# Fitting a helical minibinder to the loops of gamma-crystallin C

This site on gamma-crystallin C, an eye lens protein, poses a problem of mixed chemistry. It consists mostly of loops in which hydrophobic side chains lie among acidic and basic ones, so a binder must cover the former while accommodating the charges beside them.

Target sequence: MGKITFYEDRGFQGRCYECSTDCPNLQTYFSRCNSIRVDSGCWMLYERPNYQGYQYFLRRGEYPDYQQWMGFNDSIRSCCLIPQQTASHRIRLYEREDHKGLTMEMSEDCSCLQDRFHSDEVRSLHVLEGCWILYELPNYRGRQYLLRPREYRRYQDWGAVNAKTGSFRRVVDLY

Starting binder, 72 residues: GEEEKEERERRLEALEDELFRRYFELNKEIRRLIDEAEHNPEEKKRLENLEWALTKFYMKASDAIYELLRAQ

The two are predicted to dock like this:
Amino acid sequence: MGKITFYEDRGFQGRCYECSTDCPNLQTYFSRCNSIRVDSGCWMLYERPNYQGYQYFLRRGEYPDYQQWMGFNDSIRSCCLIPQQTASHRIRLYEREDHKGLTMEMSEDCSCLQDRFHSDEVRSLHVLEGCWILYELPNYRGRQYLLRPREYRRYQDWGAVNAKTGSFRRVVDLY
Amino acid sequence: GEEEKEERERRLEALEDELFRRYFELNKEIRRLIDEAEHNPEEKKRLENLEWALTKFYMKASDAIYELLRAQ
């Protein structure tokens, strides 16, 4: 179980709603989300109901406005509690679809993939251990995508609109 | 026709790709300036605000281009 509180207004003001687990539809509890407190767990938030639209990764902390989670707007309509992982994180990246081409394996956060992989694109990947967040741009910027332990044979499999990949972050609760 | 629609789509995809490449290079340069401003906290903060503004611009423009590609 986790603990996340959504607030309609900035600075933790206005109507609020607390979740402890997955919620496929937040629409009935508030009409906008402009600040968030995460007291426990790691969460993936979604712009639209049923885990659709923009995705935003939040760890424990306070987010006094939607820019703090790299949000495009104040729409949050679903959320999921990302499973707590035990000890290790491993991910394997591939230059081409279907796990082909140049490959690289990582076990730590990567703030600029191009420095190590010599490409700004990843066309397939295999999450071996733990959950990861893929970011379109370096330094954990741009569109975000939750990656669970499984194979992804093409970028559409993780919900992306292109293969652009700039950084990766492990899903860990750092408290 | 279909040929014109496909050509327009290719043009939009190329525009988004060019936008991404230019953003990436500009972001690298701003990051260097931030590193060079290590001992000037006020200048460093202003540069970080610039980096963030550029990132938001890219994200909004890229989103708009993909909306045009999906509109049909």

All structures here are models, and every gain, loss or neutral effect is a computed estimate, not a measurement.

The binder presents two helices. Helix 1 lies along the target's Asp120, Leu137, Pro138 and Lys164, while helix 2 runs from Met70 and Arg141 past Arg143 to Val161. Each mutant carries one replacement and is compared with the parent sequence, meaning the best design so far. Replacements are always in the binder.

## The end of helix 2 and the Lys164 side

Within the binder, Arg70Thr decreases the predicted affinity for the target. Arg70, near the end of helix 2, has no persistent partner on the target, and the mutant cannot be placed reliably. The contacts do not explain the loss, though threonine's weaker preference for helices might contribute.

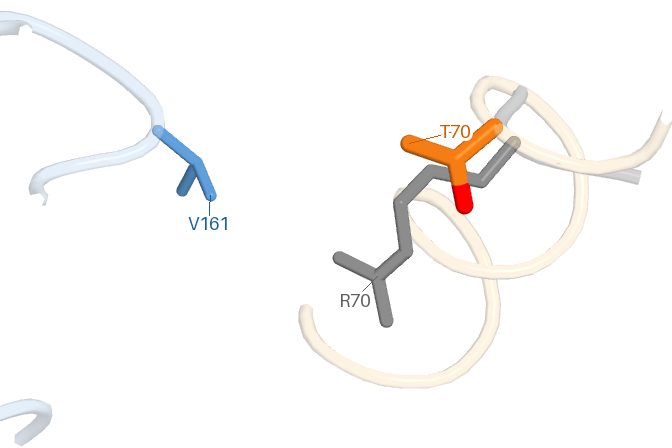
Arg70Thr is laid onto the parent's pose near target Val161, with the old side chain gray, the new one orange and target residues blue. Dashes in these pictures mark polar contacts in a single prediction; the text follows the consensus of the predictions, so the two can differ.

The predicted outcome of Asp17Ser is essentially no change in target engagement. Asp17 on helix 1 forms a salt bridge with the target's Lys164, whereas serine makes no lasting contact. Elsewhere, binder Asp63 gains contact with target Phe72, and binder Tyr66 with target Arg143. The bridge seems dispensable or compensated, and the parent stays.

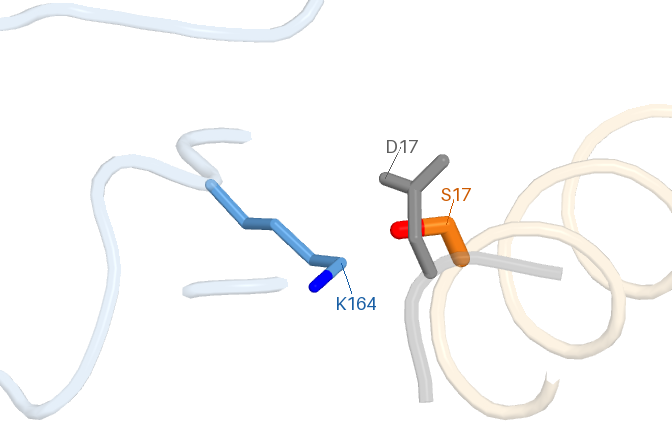
Asp17Ser is shown with target Lys164.

With Phe20Leu, the parent sequence is expected to remain the better binder. Phe20 on helix 1 rests against the target's Asp120, Leu137 and Lys164, and the leucine mutant has no dependable pose. Leucine is hydrophobic too, but perhaps lacks the reach and flat face needed to span these three residues.

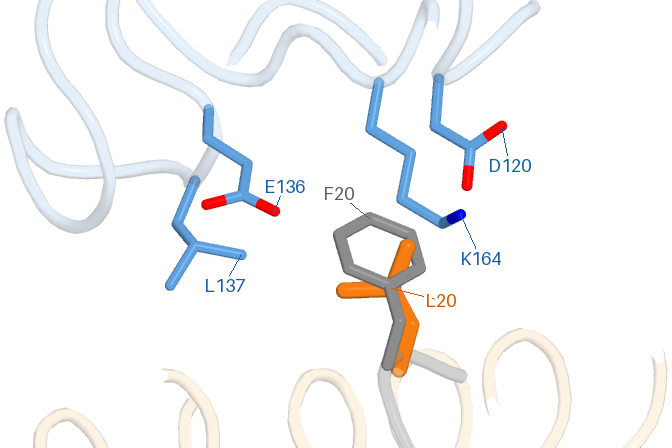
Phe20Leu is shown among target Asp120, Glu136, Leu137 and Lys164.

## Along the faces of both helices

Carrying Trp52Arg, the modelled complex appears less stable than the parent's. Trp52 on helix 2 lies against the target's Gln67, Met70 and Arg141, while the mutant's placement is uncertain. Losing the broad indole surface is a likely cause, and a positive charge near Arg141 may add to the cost.

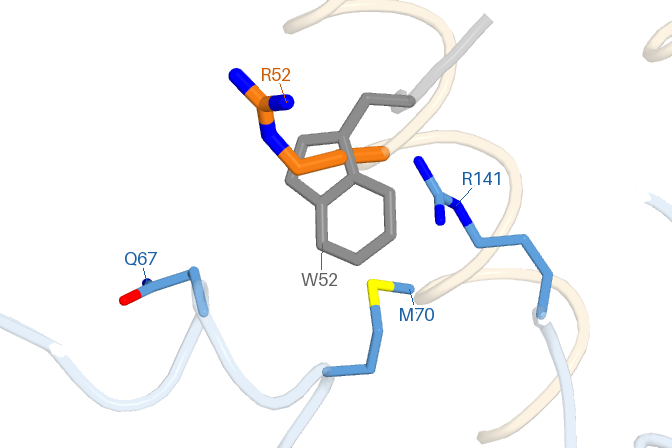
Trp52Arg is shown with target Gln67, Met70 and Arg141.

The Ser62Ala mutant, modelled with the target, is seemingly a weaker binder. Ser62 on helix 2 hydrogen bonds to the target's Arg143, which alanine's methyl group cannot do. No trustworthy pose emerges, but the loss suggests that this small hydroxyl matters more than alanine's greater helix preference.

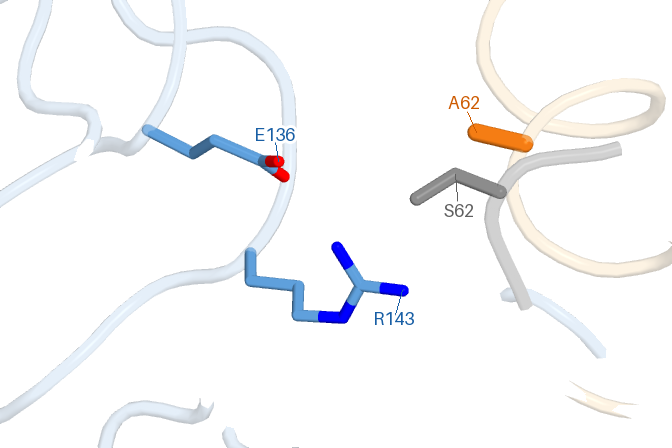
Ser62Ala is shown beside target Glu136 and Arg143.

Asn27Leu lowers the binder's computed affinity. Asn27 on helix 1 only grazes the target's Asn139, and the mutant's binding geometry is unresolved. So faint a contact explains little, although leucine may be a poor neighbour for that polar loop residue.

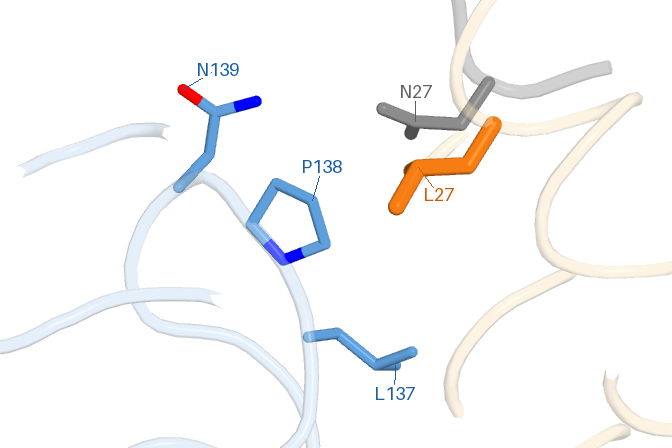
Asn27Leu is shown near target Leu137, Pro138 and Asn139.

For Glu16Phe, predicted engagement of the target is about unchanged. Glu16 on helix 1 pairs with the target's Lys164 but also sits near the like charge of Glu136. Phenylalanine gives up both interactions and lies against Asn162 and Lys164, while binder Asp63 gains a salt bridge to target Arg143. These changes may roughly cancel, and the parent is kept.

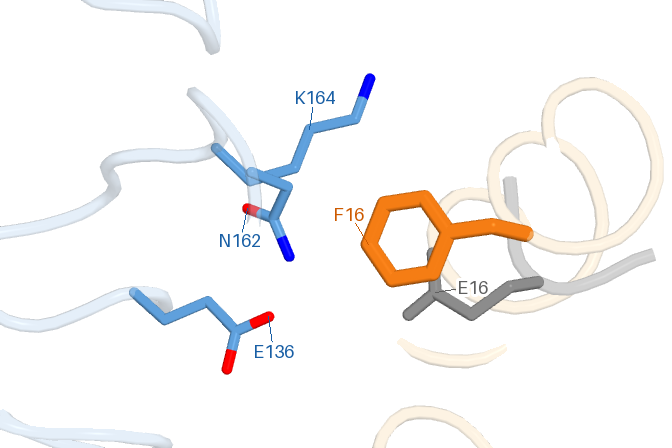
Glu16Phe is shown with target Glu136, Asn162 and Lys164.

Trp52Gln leaves the parent sequence the stronger predicted binder. Tryptophan's contacts with the target's Gln67, Met70 and Arg141 give way to an uncertain pose. Since neutral glutamine loses as arginine does, charge repulsion cannot be the whole story, and the missing ring is the simpler shared explanation.

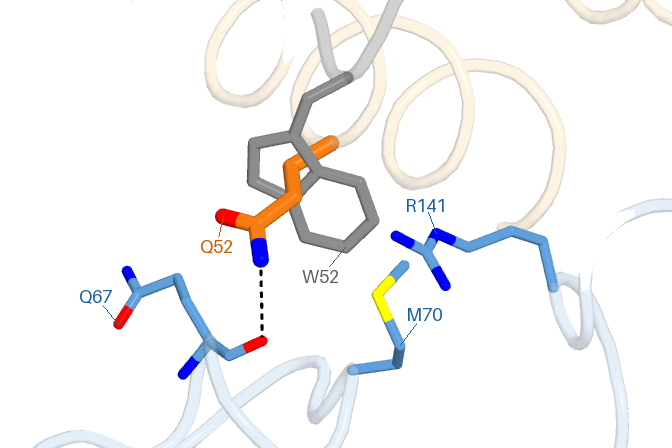
Trp52Gln is shown with target Gln67, Met70 and Arg141.

## Around the loop from Glu136 to Arg143

With Arg31Thr, the modelled complex appears about as stable as the parent's. Arg31 on helix 1 leans on the target's Asn139 but brings positive charge close to Arg141. Threonine removes that charge and just brushes Asn139, so reduced repulsion may offset reduced packing. The replacement is not retained.

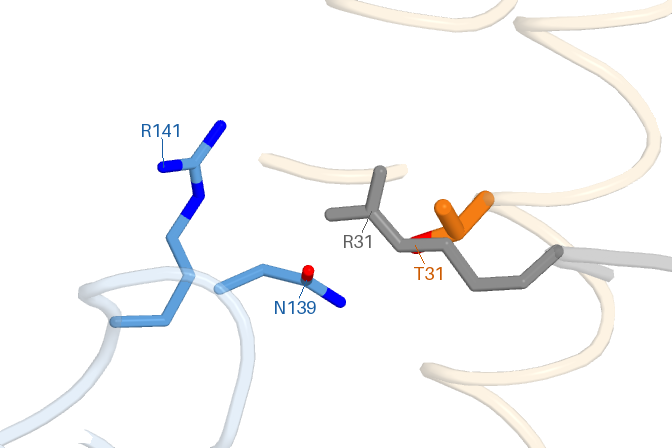
Arg31Thr is shown near target Asn139 and Arg141.

The Phe20Tyr mutant is seemingly a stronger binder in the model, and becomes the parent sequence. Tyrosine lies against the same target residues as phenylalanine: Asp120, Leu137 and Lys164. With no new contact to account for the gain, one inference is that the ring preserves the fit while its hydroxyl suits the charged surroundings.

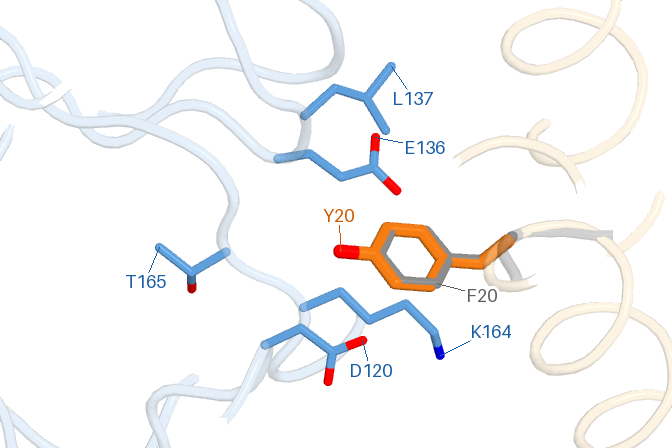
Phe20Tyr is shown among target Asp120, Glu136, Leu137, Lys164 and Thr165.

Tyr66Asp decreases the binder's predicted affinity. In the current parent, Tyr66 on helix 2 covers the target's Arg143 and Val161 and hydrogen bonds to Asn162. The mutant has no reliable placement. Aspartate might in principle pair with an arginine, but is probably too short and polar to take over the ring's packing.

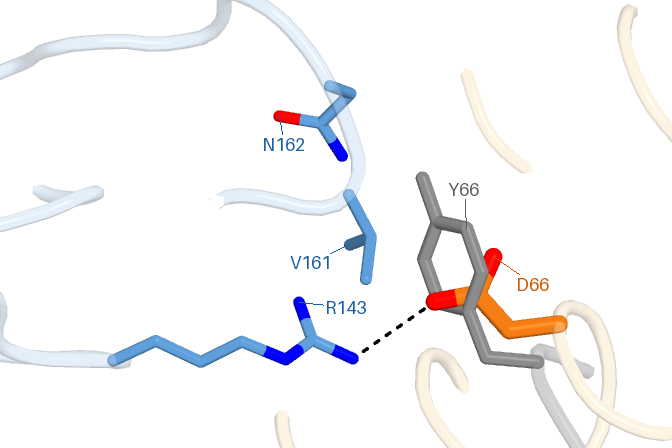
Tyr66Asp is shown with target Arg143, Val161 and Asn162.

The computed outcome of Tyr20Glu is a large loss in target engagement. Tyrosine's contacts with the target's Asp120, Leu137 and Lys164 give way to an unresolved pose. Glutamate removes the ring and would put negative charge near Asp120 and hydrophobic Leu137, which may explain why the drop is so steep despite the nearby lysine.

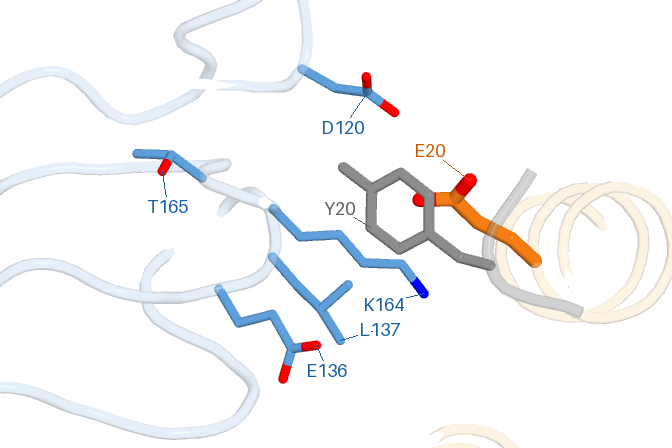
Tyr20Glu is shown among target Asp120, Glu136, Leu137, Lys164 and Thr165.

Against Glu51Ala, the parent sequence is predicted to remain the better binder. Glu51 on helix 2 both lies against the target's Arg141 and forms a salt bridge with it. Alanine has neither the length nor the charge for this, and the mutant's pose is uncertain. Unlike the bridges to Lys164, this ion pair seems costly to lose.

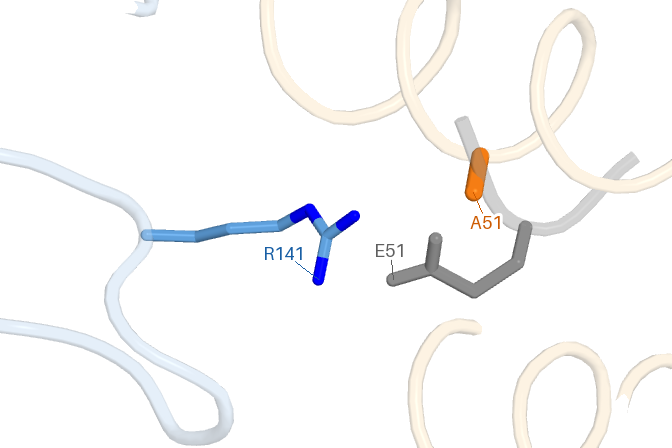
Glu51Ala is shown with target Arg141.

Carrying Phe24Leu, the modelled complex appears more stable, and the replacement joins Tyr20 in the parent sequence. Phe24 on helix 1 touches the target's Gln114 and Pro138, whereas leucine touches only Pro138. Contacts alone do not explain the gain. A smaller hydrophobic side chain may settle more easily against the proline.

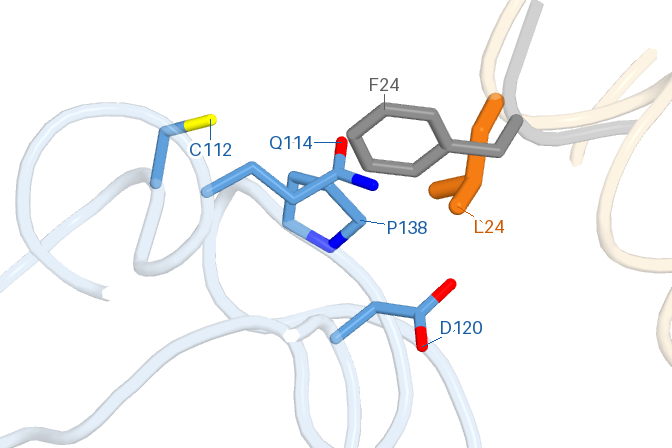
Phe24Leu is shown near target Cys112, Gln114, Asp120 and Pro138.

The Arg31Gly mutant is seemingly a weaker binder in the model. Arginine's contact with the target's Asn139 disappears along with its unfavorable approach to Arg141, and glycine makes no lasting contact. Because threonine was tolerated in the earlier parent, the cost probably comes from glycine loosening the helix or leaving Asn139 uncovered, and not from the lost charge.

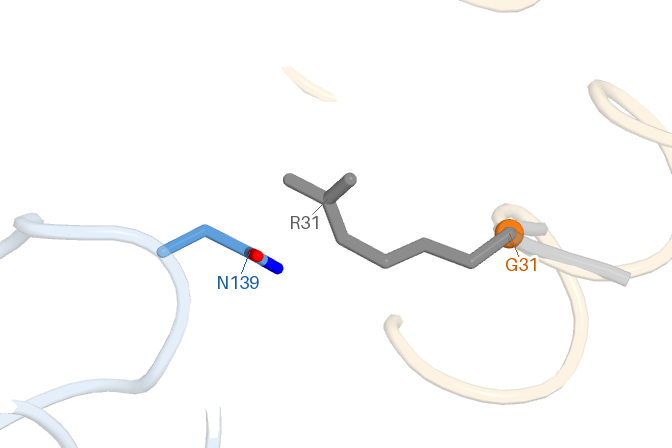
Arg31Gly is shown near target Asn139.

Thr55Asp increases the binder's predicted affinity and is carried forward. Thr55 on helix 2 rests against the target's Arg141, and aspartate keeps that contact while adding a salt bridge. With binder Glu51 also lying against it, the arginine now has two acidic partners, a plausible source of the gain. Elsewhere, binder Tyr20 gains a hydrogen bond to target Asp120, and binder Trp52 reaches target Phe72.

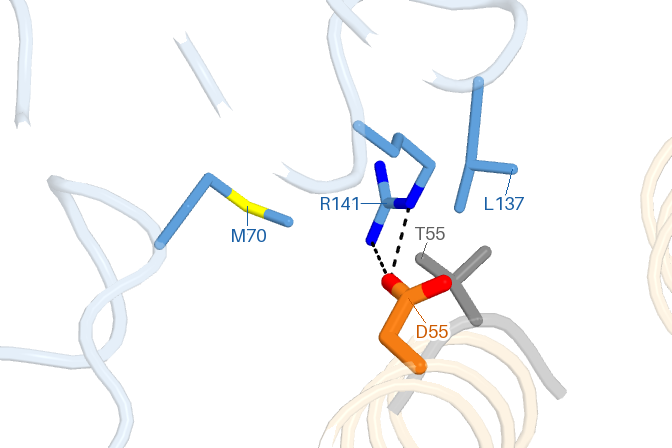
Thr55Asp is shown with target Met70, Leu137 and Arg141.

## The whole interface

The best design combines Phe20Tyr, Phe24Leu and Thr55Asp. It is predicted to bind far better than the starting design, and its interface is modelled with confidence.

Final binder: GEEEKEERERRLEALEDELYRRYLELNKEIRRLIDEAEHNPEEKKRLENLEWALDKFYMKASDAIYELLRAQ

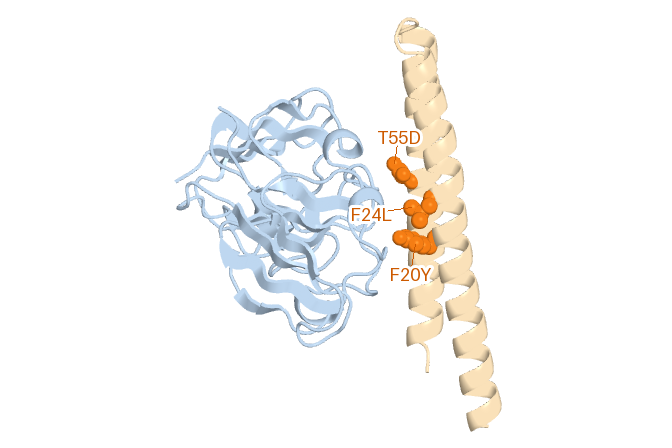
The final complex shows the target in pale blue and the binder in pale orange, with side chains that differ from the start as orange spheres.

On helix 1, the predictions favor an aromatic ring at binder position 20, preferably tyrosine, against the target's Asp120, Leu137 and Lys164. At position 24 they prefer leucine to phenylalanine against target Pro138. Positions 16, 17 and 31 are more forgiving, accepting phenylalanine, serine and threonine respectively as single replacements.

On helix 2, they favor acids at 51 and 55 around the target's Arg141, and tryptophan at 52 over Gln67, Met70, Gly71 and Phe72. They also favor serine at 62 to hydrogen bond with target Arg143, and tyrosine at 66 against Val161 and Asn162. Binder Tyr23, Lys56, Tyr58, Met59 and Asp63 contribute contacts too, but their preferences are untested.

The predictions argue against trading the rings at 20, 52 and 66 for the nonaromatic side chains tried, above all glutamate at 20. They also disfavor alanine at 51 or 62, glycine at 31, leucine at 27 and threonine at 70. Overall, they favor broad rings over the target's mixed surfaces and negative charge directed at its Arg141.